Changing a minibinder against molybdopterin adenylyltransferase

The target is a bacterial molybdopterin adenylyltransferase.

Target sequence: MTGAARVAVLTVSDRSFRGERADASGPAVADAARRLLDAEVVELRVVPDERDDIEWNLRRLADTGTADIVLTTGGTGLGPRDVTPQATAAVLDYEVPGLAEAMRASSRAVFAAADLSRQIAGVRSRTLIVNLPGSPRGAVECLEVVAPALPHAVATLRGEEGHPARARGSREREET

Starting binder sequence: MKYRLYIRYPDEDEWTEIGEADIFVDAEEEAEEERERVREQGKSAYFMIRDGNFIPVWAVDSDGKAAPDLLDDER

The predicted pose of the binder on its target:
């Protein structure tokens, strides 16, 4: 992977969007992304629990090439306003189900209700999108679970996987 | 990177550091505990977290509502 992974963090929360509750989950995820991935956090944004707003932001971040990874936090439960997985599924080119499986399996070790999370992960264009839980601690713990795989995923999506020496050499010649 | 937690009562001009943490979520959880203590005393206060460069990155009132004006008022 050449250059730091570029991460965008979207907090999905009606209350945080309206200022009725300070967003702690977004900053917690951004901090964890910097620590775990040596990531550049290129955007930290709060959006409402509205499908259109979530889809628009996910499409924008992926289609403009703004982010290598988009981490969402919130909207993954069984409530009537929990629409993040549906919005995410609508914009994905394909799913990467092993990431969501790993996060649920790890959370299940601590509480059985983890199986009720509807979080998903997948790819749009060259961007990986990962749904995280809404609580600050839960989101950080889930990111810790999947973080070891994310540098490889980013390198693959950038076209660097499988040919690291050749890809590195080509980049160096172009930059010199 | 170290995070520092501060409290300020409405009558005060200065922030008082009341905690530190290595990661953001630890500082935020400490802030929530202190916020509950302050509310149980029937008091109002503001809470702020600054990063390792002393930049404010999070601020709330005693009810947990966002206090974004405090992030611009950096002292």
């Amino acid at each position: 992977m050449t250059g730091a992974a570029r991460v965008a963090v979207l907090t999905v929360s009606d209350r945080s969007f309206r200022g009725e509750r300070a967003d702690a989950s977004g900053p917690a995820v951004a901090d964890a992304a910097r620590r775990l991935l040596d990531a550049e956090v290129v955007e930290l944004r709060v959006v409402p629990d509205e499908r259109d707003d979530i889809e628009w932001n996910l499409r924008r971040l992926a289609d403009t090439g703004t982010a290598d990874i988009v981490l969402t936090t919130g909207g993954t439960g069984l409530g009537p306003r929990d629409v993040t997985p549906q919005a995410t599924a609508a914009v994905l080119d394909y799913e990467v189900p092993g990431l969501a499986e790993a996060m649920r399996a790890s959370s299940r070790a601590v509480f059985a209700a983890a199986d009720l999370s509807r979080q998903i992960a997948g790819v749009r264009s060259r961007t990986l999108i990962v749904n995280l839980p809404g609580s600050p601690r839960g989101a950080v713990e889930c990111l810790e679970v999947v973080a070891p795989a994310l540098p490889h995923a980013v390198a693959t999506l950038r076209g660097e996987e499988g040919h690291p020496a050749r890809a590195r050499g080509s980049r160096e010649r172009e930059e010199t | 990177m170290k995070y520092r937690l501060y409290i300020r009562y409405p009558d005060e001009d200065e922030w008082t550091e009341i905690g530190e943490a290595d990661i953001f979520v630890d500082a935020e959880e400490e802030a929530e505990e202190e916020r509950e203590r302050v509310r149980e005393q029937g008091k109002s206060a503001y809470f702020m977290i600054r990063d390792g460069n002393f930049i404010p990155v999070w601020a709330v009132d005693s009810d947990g509502k966002a206090a974004p004006d405090l992030l611009d008022d950096e002292r």

All structures and outcomes here are computed rather than measured, so real binding may differ.

Binder loop residue I23 lies against target R35, and binder V60, in strand 4, against target A22. What happens if we change I to Y at position 23 and V to I at position 60?

Prediction: Binding is expected to be far weaker, and the start remains the running best. Both residues keep their partners, but binder A66 loses its backbone hydrogen bond to target G19. Added bulk may displace that loop, though either change could be responsible.

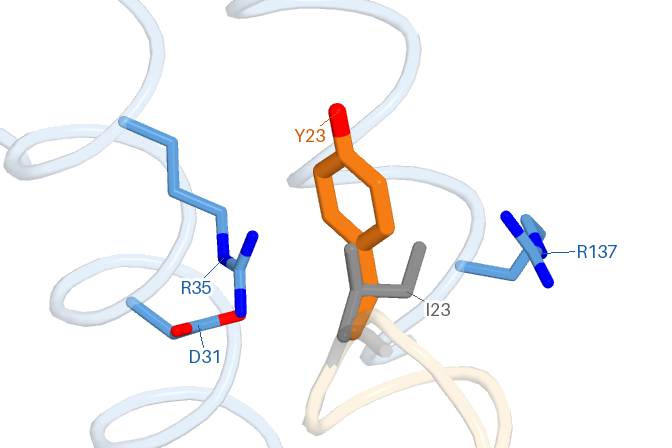
I to Y at position 23, with the old side chain gray, the new one orange, and target D31, R35 and R137 blue. Only one of the repeated predictions is pictured each time, with dashes for its possible hydrogen bonds; the text counts only contacts that most of the models share.

Binder D11 sits in a loop, without lasting target contact. What does D to E at position 11 do?

Prediction: The change is predicted to be neutral and is not kept. Glutamate preserves the charge and likewise finds no partner.

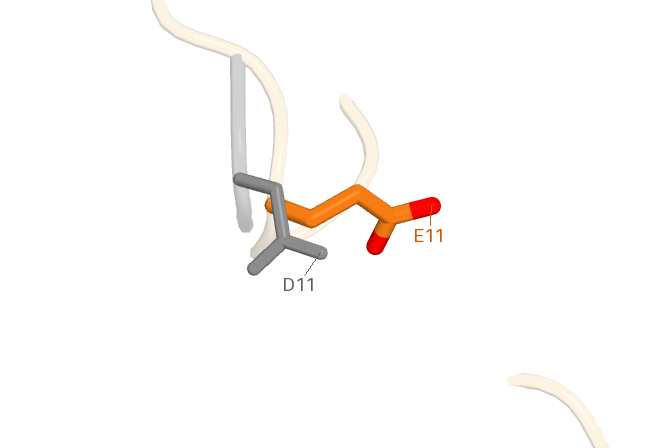
D to E at position 11, with no target residue near enough to draw.

Binder E28, in helix 1, touches target A24, while binder loop residue K65 touches target E20. How about E to F at position 28 with K to R at position 65?

Prediction: This candidate is predicted to bind better and becomes the running best. Its F28 reaches target P136 as well as A24, whereas its R65 only grazes target E20 and A22. Binder V60 loses its packing with target A22, and binder G64 its backbone hydrogen bond there. A ring plausibly suits nonpolar alanine and proline better than a carboxylate does, but neither change is tested alone.

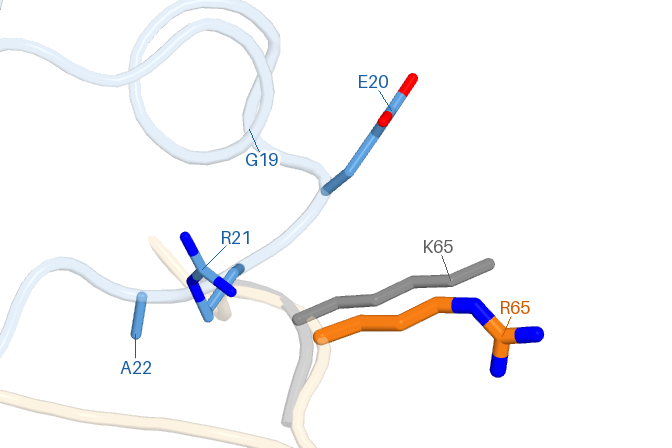
K to R at position 65, beside target G19, E20, R21 and A22.

Binder E29, in helix 1, forms a salt bridge with target R137, and binder loop residue A66 rests against target G19 and A22. What follows from E to Q at position 29 and A to P at position 66?

Prediction: The pair underperforms the running best in silico and is dropped. The binder's Q29 hardly reaches target R137, while its P66 keeps alanine's neighbours and adds target R21. The cost may come from the missing charge pair, from proline constraining the loop, or both.

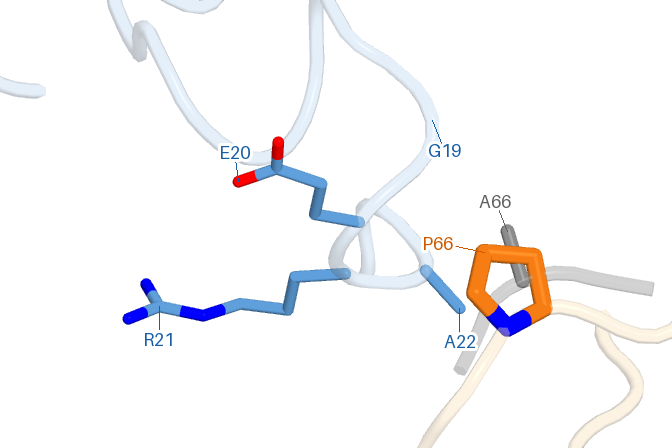
A to P at position 66, beside target G19, E20, R21 and A22.

Binder F24, in helix 1, nestles against target A24, P27, A28 and D31, and its backbone hydrogen-bonds to that aspartate. How does F to H at position 24 fare?

Prediction: Computed binding is far weaker, so phenylalanine stays. Histidine retains the hydrogen bond but loses target A24, and binder A66 no longer rests against target G19. A smaller, more polar ring probably matches this largely nonpolar patch poorly.

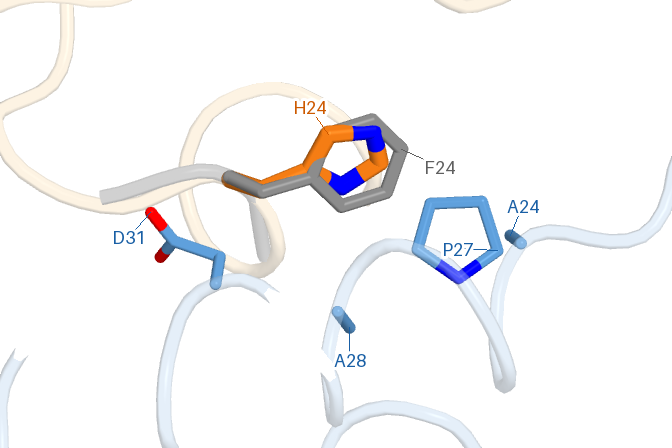
F to H at position 24, facing target A24, P27, A28 and D31.

Binder A59, in strand 4, only brushes target A22. What would you expect from A to G at position 59?

Prediction: Modelled binding is about the same, and alanine is retained. Glycine makes equally faint contact, suggesting that the methyl group adds little to the interface.

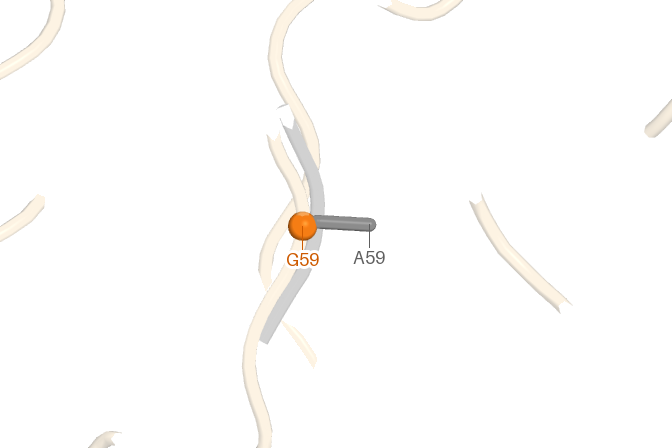
A to G at position 59, with no target residue in view.

In binder helix 1, F28 covers target A24 and P136, and E29 pairs with target R137. What if we change F to Y at position 28 and E to T at position 29?

Prediction: Together they are expected to reduce affinity, and neither is kept. Tyrosine touches the same residues, threonine hydrogen-bonds to target R137, and binder V25 gains contact with target A28. As with glutamine earlier, losing the salt bridge is a plausible cause, although tyrosine's hydroxyl could also contribute.

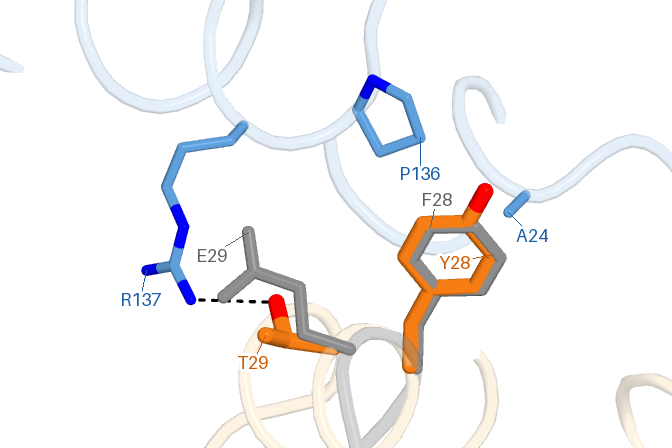
F to Y at position 28 and E to T at position 29, with target A24, P136 and R137.

Binder F24 contacts target A24, P27, A28 and D31, and its helix neighbour V25 meets target P136, R137 and V140. What comes of F to Y at position 24 with V to N at position 25?

Prediction: The candidate is predicted to bind far worse and is set aside. It cannot be placed reliably on the target, so its contacts are unknown. Polar groups may be costly to bury at these positions, but this candidate cannot separate their effects.

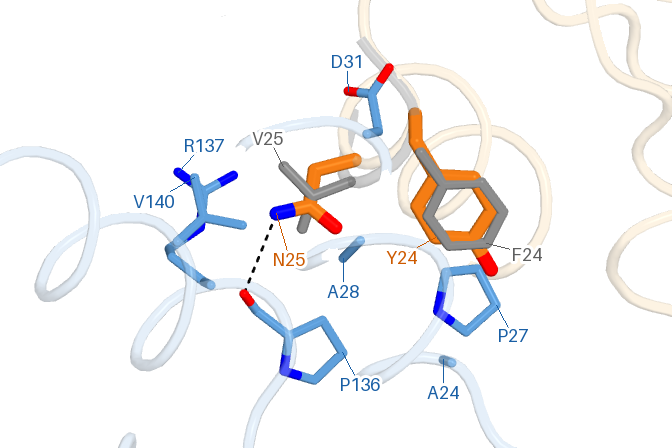
F to Y at position 24 and V to N at position 25, with target A24, P27, A28, D31, P136, R137 and V140.

In the running best, strand 4 residue V60 only skims target A22. Does V to A at position 60 make a difference?

Prediction: The change is expected to enhance affinity and joins the running best. Alanine also hardly meets target A22, but binder G64 regains its backbone hydrogen bond to that residue, and binder R65 settles against target E20. The smaller side chain probably lets the neighbouring loop sit closer to the target.

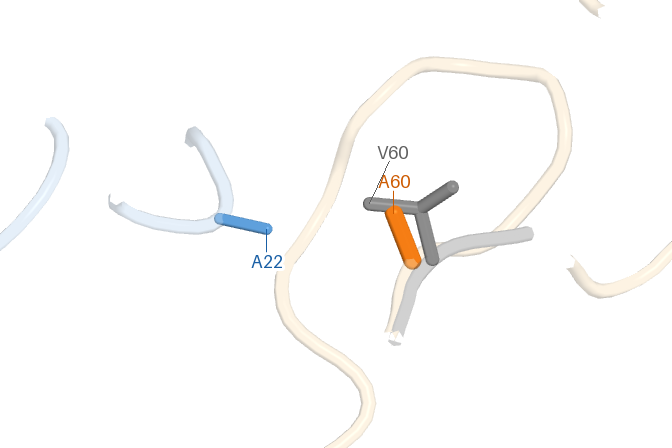
V to A at position 60, near target A22.

Binder R37, in helix 1, has no persistent partner on the target. What about R to K at position 37?

Prediction: The two perform alike in silico, and arginine stays. Lysine keeps the positive charge and is similarly uninvolved.

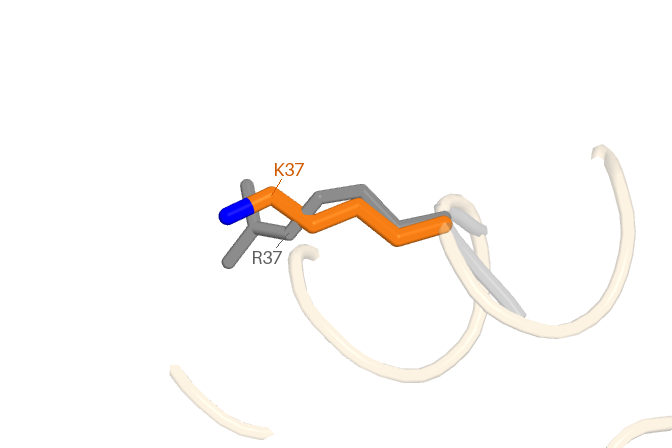
R to K at position 37, with no target residue close enough to show.

In the binder's loops, D13 makes no stable target contact, while I23 leans on target R35. Where do D to K at position 13 and I to E at position 23 lead?

Prediction: Expected affinity is essentially unchanged, as is the running best. Binder K13 finds no partner. Binder E23 still touches target R35 and adds a salt bridge to it, but also lies near target E144, whose like charge may offset the attraction.

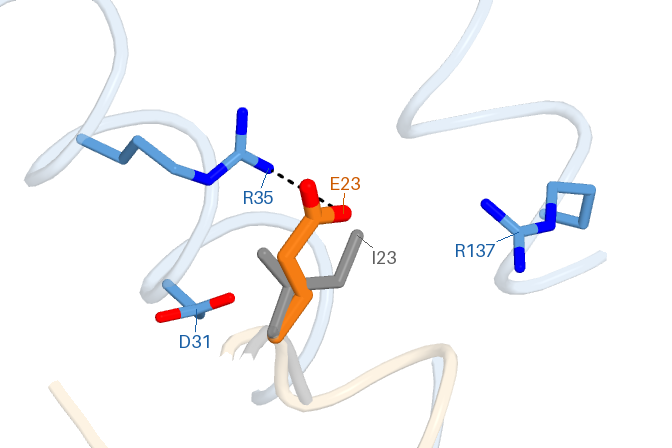
I to E at position 23, near target D31, R35 and R137.

With binder I23 still against target R35, what does I to E at position 23 do alone?

Prediction: It is predicted to be neutral and is not adopted. The salt bridge and the nearness to target E144 both recur, so the lysine at binder position 13 was probably not masking a benefit.

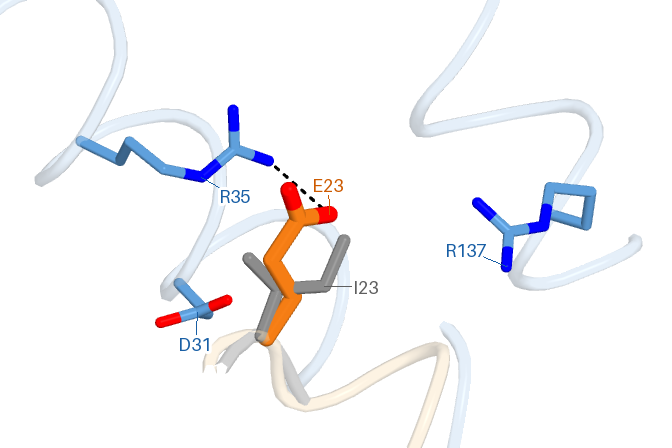
I to E at position 23, with target D31, R35 and R137 drawn.

Return to binder F24, lying across target A24, P27, A28 and D31. What is the effect of F to Y at position 24 by itself?

Prediction: It is predicted to be strongly deleterious and is rejected. Tyrosine keeps all those partners and the backbone hydrogen bond, so the contacts do not explain the loss. One possibility is that its hydroxyl is shielded from water without adequate compensation.

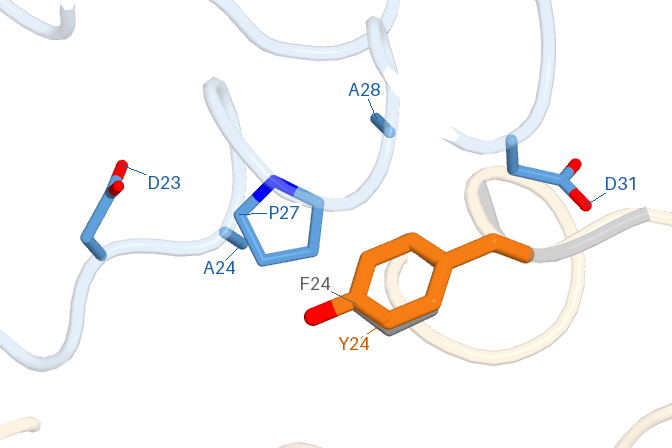
F to Y at position 24, facing target D23, A24, P27, A28 and D31.

Binder loop residue A66 touches target G19 and A22 and shares a backbone hydrogen bond with that glycine. How does A to I at position 66 compare?

Prediction: This candidate is predicted to bind worse, leaving alanine in place. The contacts persist and offer no explanation. Branched isoleucine, perhaps like proline earlier, may fit awkwardly where the backbones approach each other.

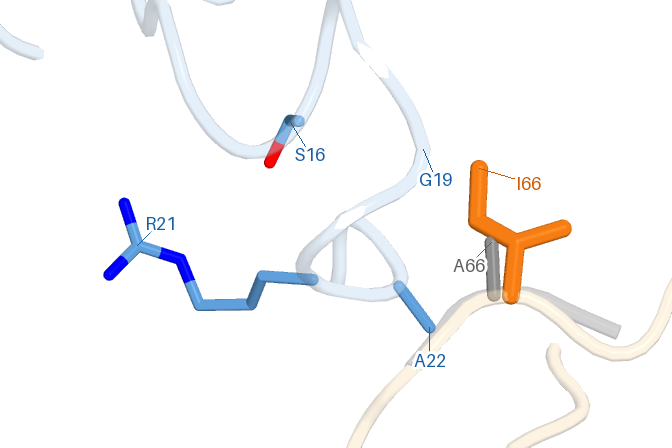
A to I at position 66, beside target S16, G19, R21 and A22.

Binder E33, in helix 1, does not consistently touch the target. What happens when its charge is reversed, with E to R at position 33?

Prediction: Computed binding hardly moves, and glutamate remains. Arginine gains no lasting contact, which probably explains why the charge matters little.

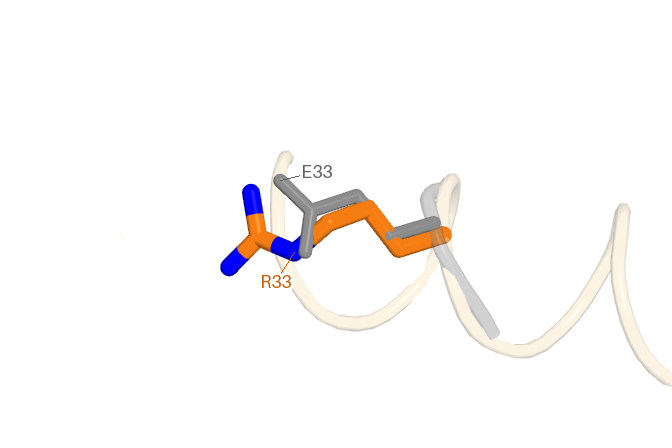
E to R at position 33, with no target residue within drawing range.

Consider again binder F24 and its target partners A24, P27, A28 and D31. What would I in place of the ring do, that is, F to I at position 24?

Prediction: Isoleucine underperforms in silico, though less severely than histidine or tyrosine, and is not kept. It holds target A28 and D31, including the hydrogen bond, but loses A24 and P27. Binder F28 trades target P136 for P27 and A28, while binder W58 leaves target A24 and hydrogen-bonds to the backbone of target D23. The substitutions at this position suggest that nonpolar character matters most, with the ring's reach adding further value.

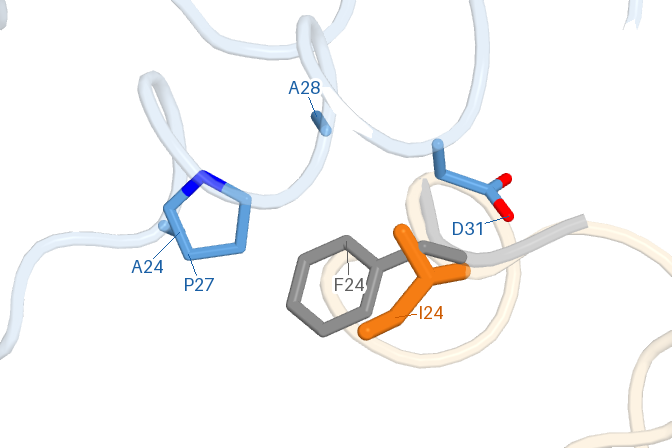
F to I at position 24, facing target A24, P27, A28 and D31.

Binder loop residue D22 has no regular target contact. Does D to E at position 22 matter?

Prediction: Affinity is expected to stay about level, so aspartate is retained. Even the longer side chain does not engage the target.

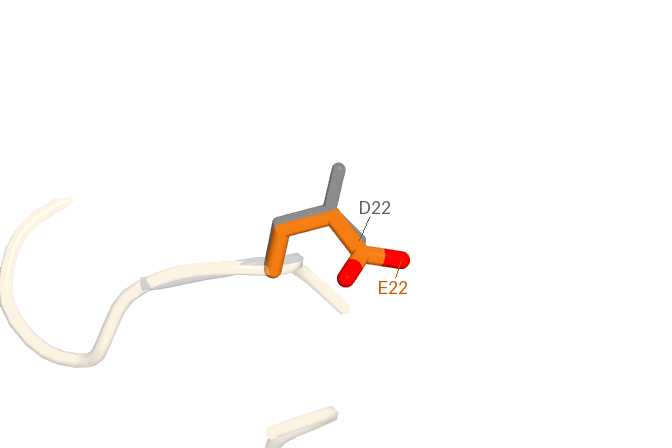
D to E at position 22, with no target residue close enough to appear.

Binder I23 touches target R35, while the binder's own R35, in helix 1, has no settled target contact. What results from I to E at position 23 with R to Q at binder position 35?

Prediction: The candidate roughly ties the running best in silico and does not replace it. Glutamine stays uninvolved, and glutamate again forms a salt bridge with target R35 near target E144, consistent with attraction and repulsion cancelling.

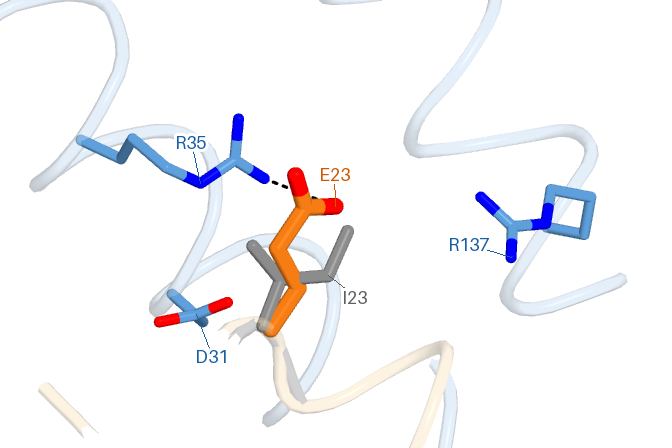
I to E at position 23, alongside target D31, R35 and R137.

The overall best design carries E to F at position 28, K to R at position 65 and V to A at position 60. It is predicted to bind far better than the start, with a confidently modelled interface.

Final binder sequence: MKYRLYIRYPDEDEWTEIGEADIFVDAFEEAEEERERVREQGKSAYFMIRDGNFIPVWAADSDGRAAPDLLDDER

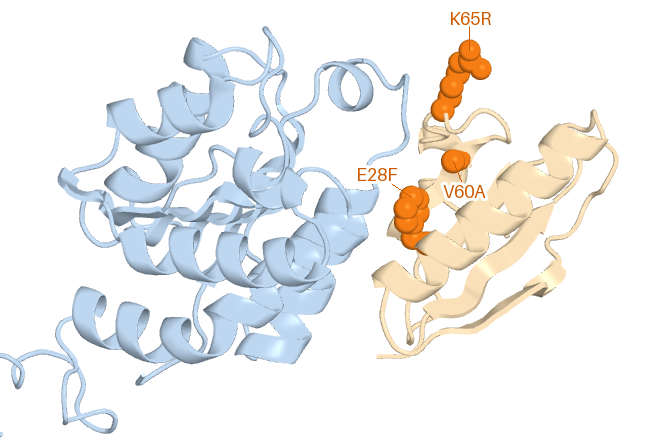
The final complex, with the target pale blue, the binder pale orange and side chains that differ from the start as orange spheres.

What, then, does this target want? The predictions favor a nonpolar face on binder helix 1: F24 against target A24, P27, A28 and D31, V25 against target A28, P136, R137 and V140, and F28 across target A24 and P136. Phenylalanine at position 24 has the clearest support, since positions 25 and 28 change only alongside others. Binder D26 and E29 form salt bridges with target R137, and both candidates lacking E29 are predicted to bind worse, though each carries another change. Binder Y3 hydrogen-bonds to target D31 and binder W58 covers target A22 and A24, but neither is varied.

Along the target loop from G19 to A22, the predictions favor small alanines at binder positions 60 and 66, with backbone hydrogen bonds from binder G64 and A66, and binder R65 beside target E20. They argue against polar rings or isoleucine at position 24 and against extra bulk at positions 60 and 66. Tyrosine at position 23 is suspect but not tested alone, while glutamate there, like the changes away from the interface, brings no predicted gain.